Substitutions in a nanobody directed against VapC

The target is the tRNA(fMet)-specific endonuclease VapC from the Bacteroidota/Chlorobiota group: MNRSLIDTDILSYFFKGIPSVGSGFQKYLKEYNQIEISIISVYEIRSGLFAKGALKQLAEFERFLLGCNVIPLSDQSVQISAEIYGKLKKEGQRLDDIDLLVAGIALENGFSLVTNNLKHFSRIPGLSVENWNS

The starting nanobody, numbered sequentially along its chain, is: DVQLVESGGGSVQAGGSLRLSCAASGRTFIIFWMAWFRQAPGKEREFVVAIFLATGSPSYADSVKGRFTISVDNAKDTVYLQMNSLKPEDTAVYYCAAMAIDVERKRFYMYWGLGTQVTVSS

Predicted structure:
Amino acid sequence: MNRSLIDTDILSYFFKGIPSVGSGFQKYLKEYNQIEISIISVYEIRSGLFAKGALKQLAEFERFLLGCNVIPLSDQSVQISAEIYGKLKKEGQRLDDIDLLVAGIALENGFSLVTNNLKHFSRIPGLSVENWNS
Amino acid sequence: DVQLVESGGGSVQAGGSLRLSCAASGRTFIIFWMAWFRQAPGKEREFVVAIFLATGSPSYADSVKGRFTISVDNAKDTVYLQMNSLKPEDTAVYYCAAMAIDVERKRFYMYWGLGTQVTVSS
């Protein structure tokens, strides 16, 4: 397995107890004992849980964060994301801003991205993508 | 380190029941998640069930839904697996696993028990 940034949807599947995702985390932690997630995914999960009033799930997520290395959005990540935006737009393609920022973080840090959204992220040159929700 | 001790394995006839337990002890890492995996001879270890200790929220593999029930005693860091309507296909070594958080180092660790044998005869 490659050193990876874990995307929002995979984190959500983990907390929903999707077995293949649980097995993916088990295999990943056997090789690496650090979980990297982006500050963008922290925002997306927190905002979704606040919108639902899911206080138990929020508390569970906050405990999980105690062990995570949360990767910030840096100037270099923003630069990478902006360059990808420009390339895709010239090709008549669009990606959501959130996805572009997550990709920029992964590329800056040399991480593969673990996501269920292969269709969106496979268009980004230089980004290795894995899906644990098989 | 966290130590996991399984108990409750044994032999039973098809249709019978067994109750497994897994007690966690040792260092004061936060145990975030506990699970049961199983491994039949010549097969890969497969996920059976997991539970998040803070919420008591369980998840089950499709092959055991409706037959197996996991529960937790947070005061003892112990999980129980009630296995009903057992089939010969459930024969395996059952392993307890725990995912623990070292808050100071910001790390996750997986701990495994030694396993307990479950044998279901036709």

All structures and binding effects are computed rather than measured, and they may be mistaken.

The first variant changes the nanobody from I to S at position 30, V to P at 103 and R to G at 107. In CDR1, I30 grazes target R63 and L66; in CDR3, V103 rests on target L66 and R107 hydrogen-bonds to target N33. Predicted binding is diminished, so the starting design remains the parent sequence. S30 gains a backbone hydrogen bond to R63 and P103 still meets L66, but G107 has no side chain to hold N33.

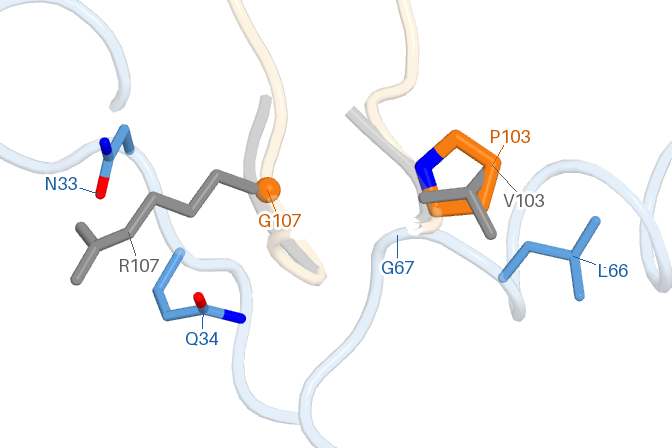
R107G and V103P near target N33, Q34, L66 and G67, with old side chains gray, new ones orange and target residues blue. In every panel, a dashed line is a polar contact in that particular model; the discussion ignores those that don't recur across predictions.

The next variant has only R to G at position 107, where arginine both bonds to and lies against target N33. The computed verdict is reduced binding, and the parent stays. Glycine merely brushes N33, suggesting that this contact is useful, although added loop flexibility could also contribute.

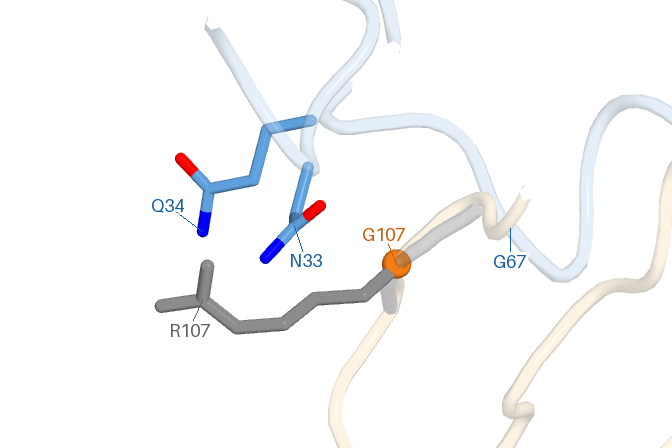
R107G beside target N33, Q34 and G67.

Consider T to V at position 55, S to G at 59 and F to H at 108. In CDR2, T55 touches target K56 and E60, and S59 hydrogen-bonds to the backbone of target G17. F108 nestles among target L29, I35, F64, G67 and C68, its backbone bonded to that of N33. Modeling suggests that the binder retains its affinity, and the parent is unchanged. V55 loses K56 and G59 loses the hydrogen bond, while H108 keeps the same neighbors and adds bonds to the F64 and G67 backbones. Gains and losses may cancel.

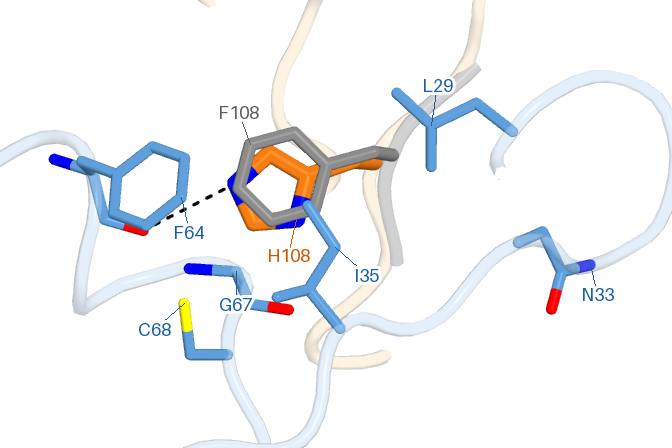
F108H among target L29, N33, I35, F64, G67 and C68.

Here F to W at position 52, S to I at 59 and K to L at 106 are examined. F52 lies against target F14, F15 and E60, S59 bonds to target G17, and K106 skims target Q34 and L66 through C68. Predicted binding is greatly diminished, and the variant is discarded. No reliable binding arrangement emerges, so crowding by the larger residues at 52 and 59 is only a conjecture.

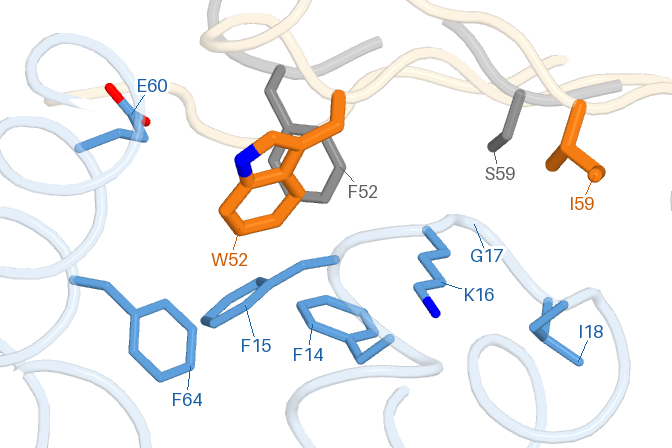
F52W and S59I near target F14 through I18, E60 and F64.

Another variant combines I to R at position 31, W to M at 33 and F to D at 108. I31 grazes target R63, W33 rests on target F14, and F108 fills the pocket around target I35 and F64. The predicted verdict is sharply reduced binding, so the parent stands. The complex cannot be modeled with confidence. Burying a charged aspartate among hydrophobic residues is a plausible cost, but the CDR1 substitutions may share responsibility.

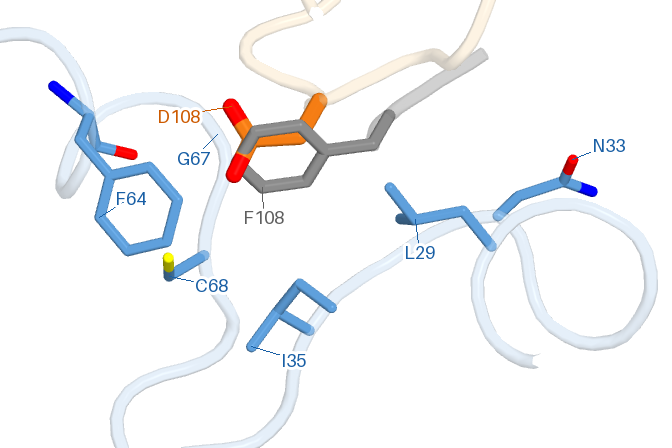
F108D with target L29, N33, I35, F64, G67 and C68.

Now take F to L at position 52, A to E at 54 and M to L at 110. F52 contacts target F14, F15 and E60, A54 scarcely reaches target R63, and M110 meets target Q26 and L29. Modeling suggests that the binder gains affinity, and this variant becomes the parent sequence. L52 keeps F15 and E60, L110 keeps Q26, and E54 lies against target A59 and E60 while forming a salt bridge with R63. This charge pairing is an appealing explanation, though it is not tested alone.

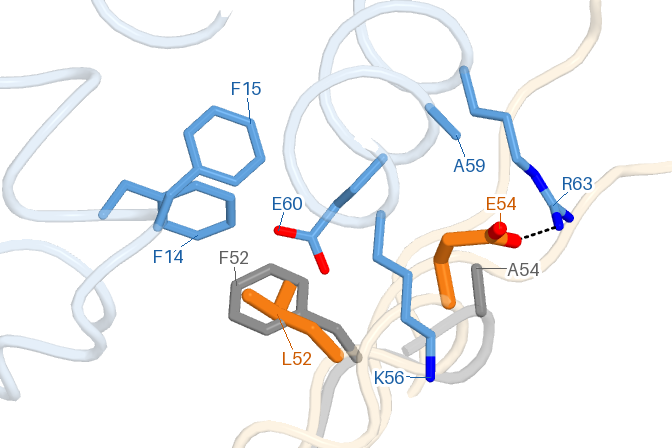
F52L and A54E near target F14, F15, K56, A59, E60 and R63.

Here I to L at position 101, F to L at 108 and Y to G at 109 are examined. I101 touches target F64 and L66, F108 occupies its pocket, and Y109 leans on target N33. Computed binding is strongly diminished, and none is kept. L101 loses F64, G109 leaves N33, and L108 gives up L29, C68 and the backbone bond to N33. The E54 salt bridge also disappears. Together the substitutions seem to loosen the hold of CDR3.

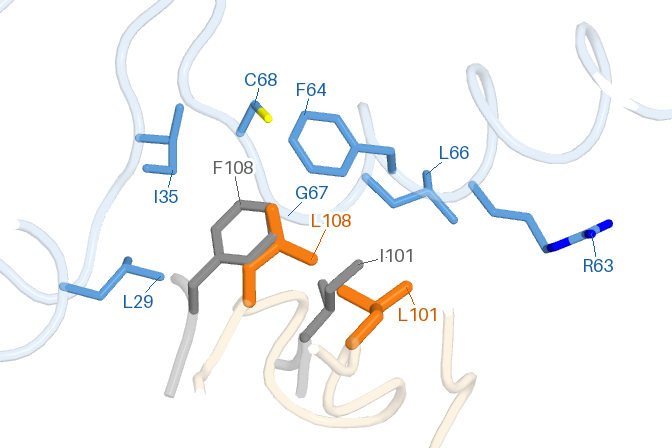
F108L and I101L near target L29, I35, R63, F64 and L66 through C68.

The following variant has P to T at position 58, S to G at 59 and V to P at 103. P58 has no lasting target contact, S59 bonds to target G17, and V103 rests on target L66. The computed verdict is improved binding, and all three enter the parent sequence. T58 and G59 only brush the target around G17, while P103 keeps L66 and binder M99 gains target Q26. These contacts explain little; a change in backbone shape or flexibility may matter more.

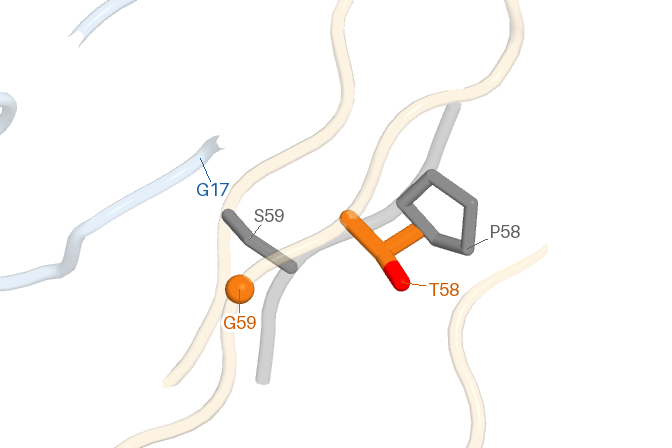
S59G and P58T beside target G17.

Next come I to D at position 30, L to V at 52 and R to S at 107. I30 grazes target R63 and L66, L52 now meets target F14, F15 and E60, and R107 bonds to target N33. Modeling suggests that the binder loses affinity, so the parent is retained. D30 only grazes R63, V52 holds just F15, and the E54 salt bridge is lost. S107 still touches N33, with a backbone bond to target G67 instead of a bond to N33. Valine may be too short to span its site.

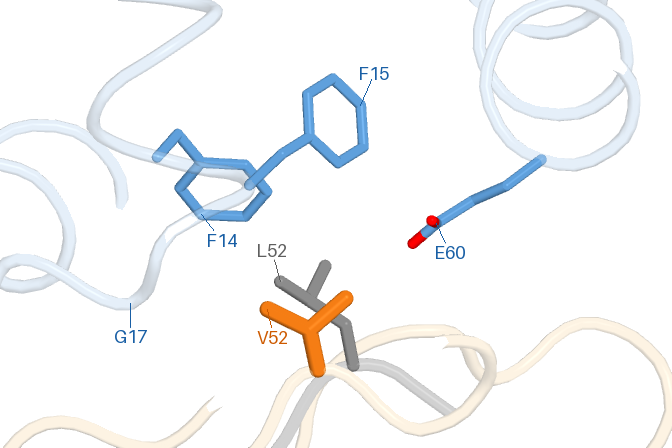
L52V near target F14, F15, G17 and E60.

Here L to Y at position 52, T to N at 55 and L to P at 110 are examined. L52 contacts target F14, F15 and E60; T55 lies along target K56, Q57 and E60, hydrogen-bonding to the last; L110 meets target Q26. Predicted binding is greatly diminished, and the parent stays. Y52 loses E60, N55 keeps only a hydrogen bond to E60, and P110 trades Q26 for L29. Poorer packing against the E60 helix is one likely cause.

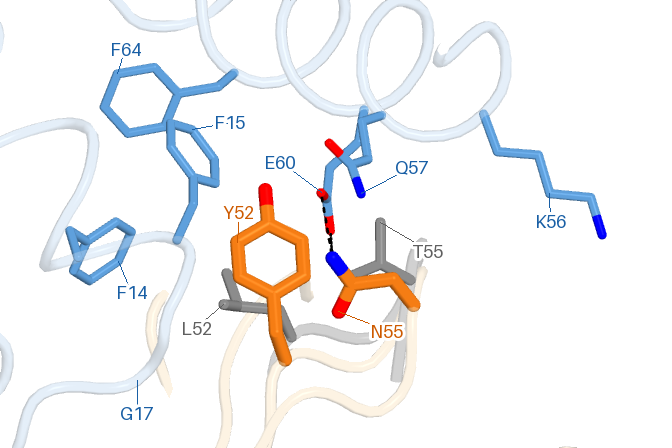
L52Y and T55N near target F14, F15, K56, Q57, E60 and F64.

A further variant carries L to F at position 52, G to L at 59 and K to E at 106. L52 spans target F14, F15 and E60, G59 skims target G17 and P19, and K106 lightly touches target Q34 and its neighbors. The modeled verdict is much reduced binding, and the variant is dropped. The nanobody shifts: E106 gains a backbone bond to Q34, but F52 holds only F15 and framework F47 leaves P19. Since the starting design accommodates F52, bulk at 59 is the stronger suspect.

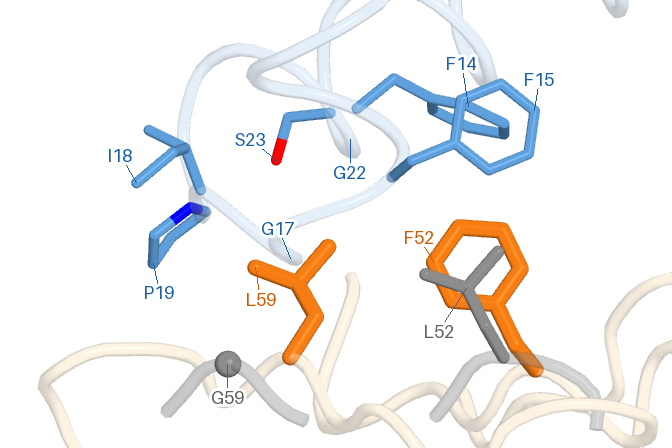
L52F and G59L near target F14, F15, G17, I18, P19, G22 and S23.

Consider W to F at position 33, T to Y at 58 and K to L at 106. W33 covers target F14 and G22, T58 brushes target K16 and G17, and K106 skims the target near Q34 and G67. Modeling suggests that the binder loses a great deal of affinity, leaving the parent in place. The smaller F33 loses G22, Y58 and L106 make only glancing contacts, and binder L52 loses F14. Thinner coverage around F14 may contribute, but no substitution can be singled out.

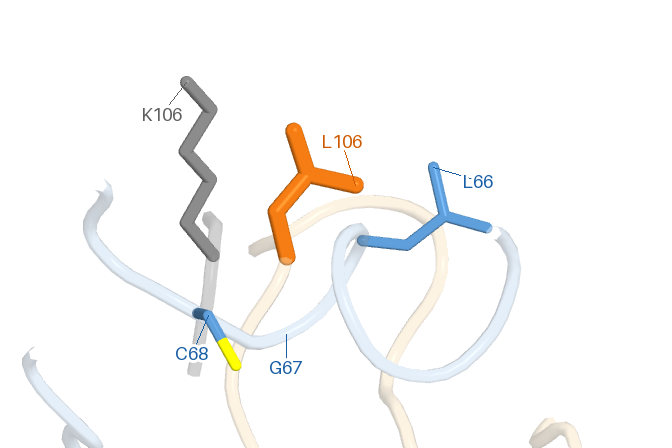
K106L beside target L66, G67 and C68.

Here S to T at position 57 is examined, a CDR2 site where serine scarcely touches target F15. Predicted binding is enhanced by it, and T57 joins the parent sequence. Threonine settles against target K16, although binder M99 loses target F14. The extra methyl group probably supplies packing against the lysine while preserving a hydroxyl.

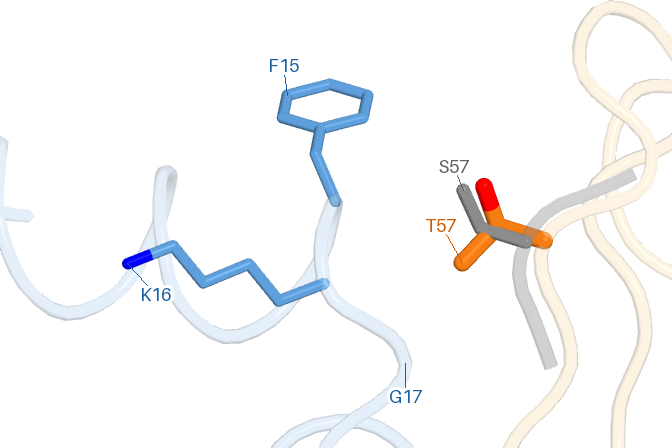
S57T near target F15, K16 and G17.

The next substitution is R to H at position 107, where arginine bonds to and rests on target N33. The computed verdict is unchanged binding, so the parent keeps arginine. Histidine lies against N33 without the hydrogen bond. Given the results with glycine and serine, a sizable side chain seems more important here than that bond.

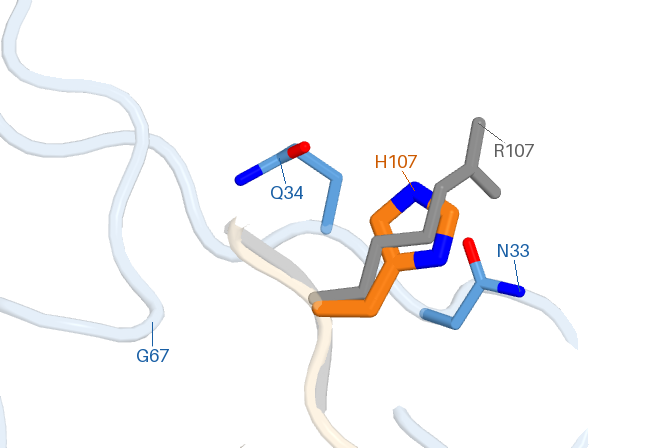
R107H beside target N33, Q34 and G67.

Now take G to K at position 59, where glycine skims target G17 and P19. Modeling suggests that the binder loses much of its affinity, and glycine is retained. The nanobody moves, K59 merely grazes target K16, and binder W33 and L52 both lose target F14. Lysine probably lacks room, as the isoleucine and leucine variants also suggest, and repulsion from K16 may add to the cost.

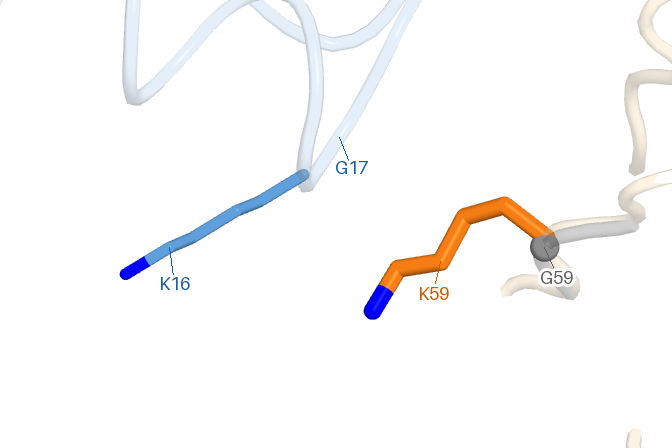
G59K near target K16 and G17, with the parent overlaid on the variant's position.

The best design carries L52, E54, T57, T58, G59, P103 and L110, and is predicted to bind far better than the starting nanobody: DVQLVESGGGSVQAGGSLRLSCAASGRTFIIFWMAWFRQAPGKEREFVVAILLETGTTGYADSVKGRFTISVDNAKDTVYLQMNSLKPEDTAVYYCAAMAIDPERKRFYLYWGLGTQVTVSS

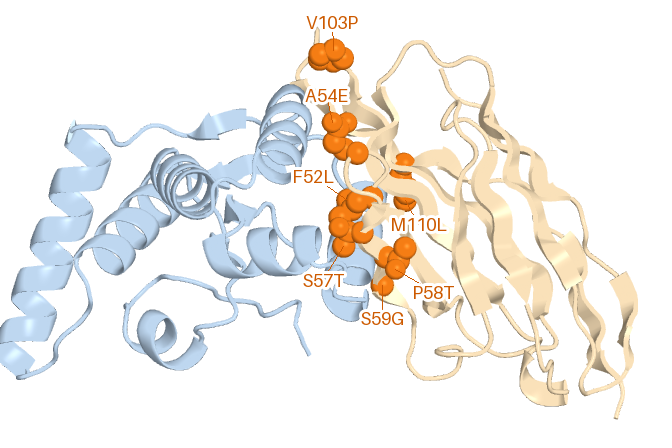
The whole final complex, with the target pale blue, the binder pale orange and side chains that differ from the start as orange spheres.

The predictions favor hydrophobic coverage of target F14, F15 and F64, shared among binder F32, W33, L52 and I101. They favor a ring at binder position 108, phenylalanine or possibly histidine, in the pocket formed by target L29, I35, F64, G67 and C68, with a backbone bond to N33. Around these sites, the preferred design places an acid at 54 opposite target R63, threonine at 55 against target E60, threonine at 57 against target K16, and a sizable residue at 107 beside target N33. Binder M99, L110 and W112 cover target Q26.

The clearest things to avoid are a large side chain at position 59, where glycine or serine fits beside target G17, and glycine at 107. Aspartate or leucine at 108, tryptophan, tyrosine or valine at 52, and replacement of W33 or K106 also accompany weaker predicted binding, though only in combination with other substitutions.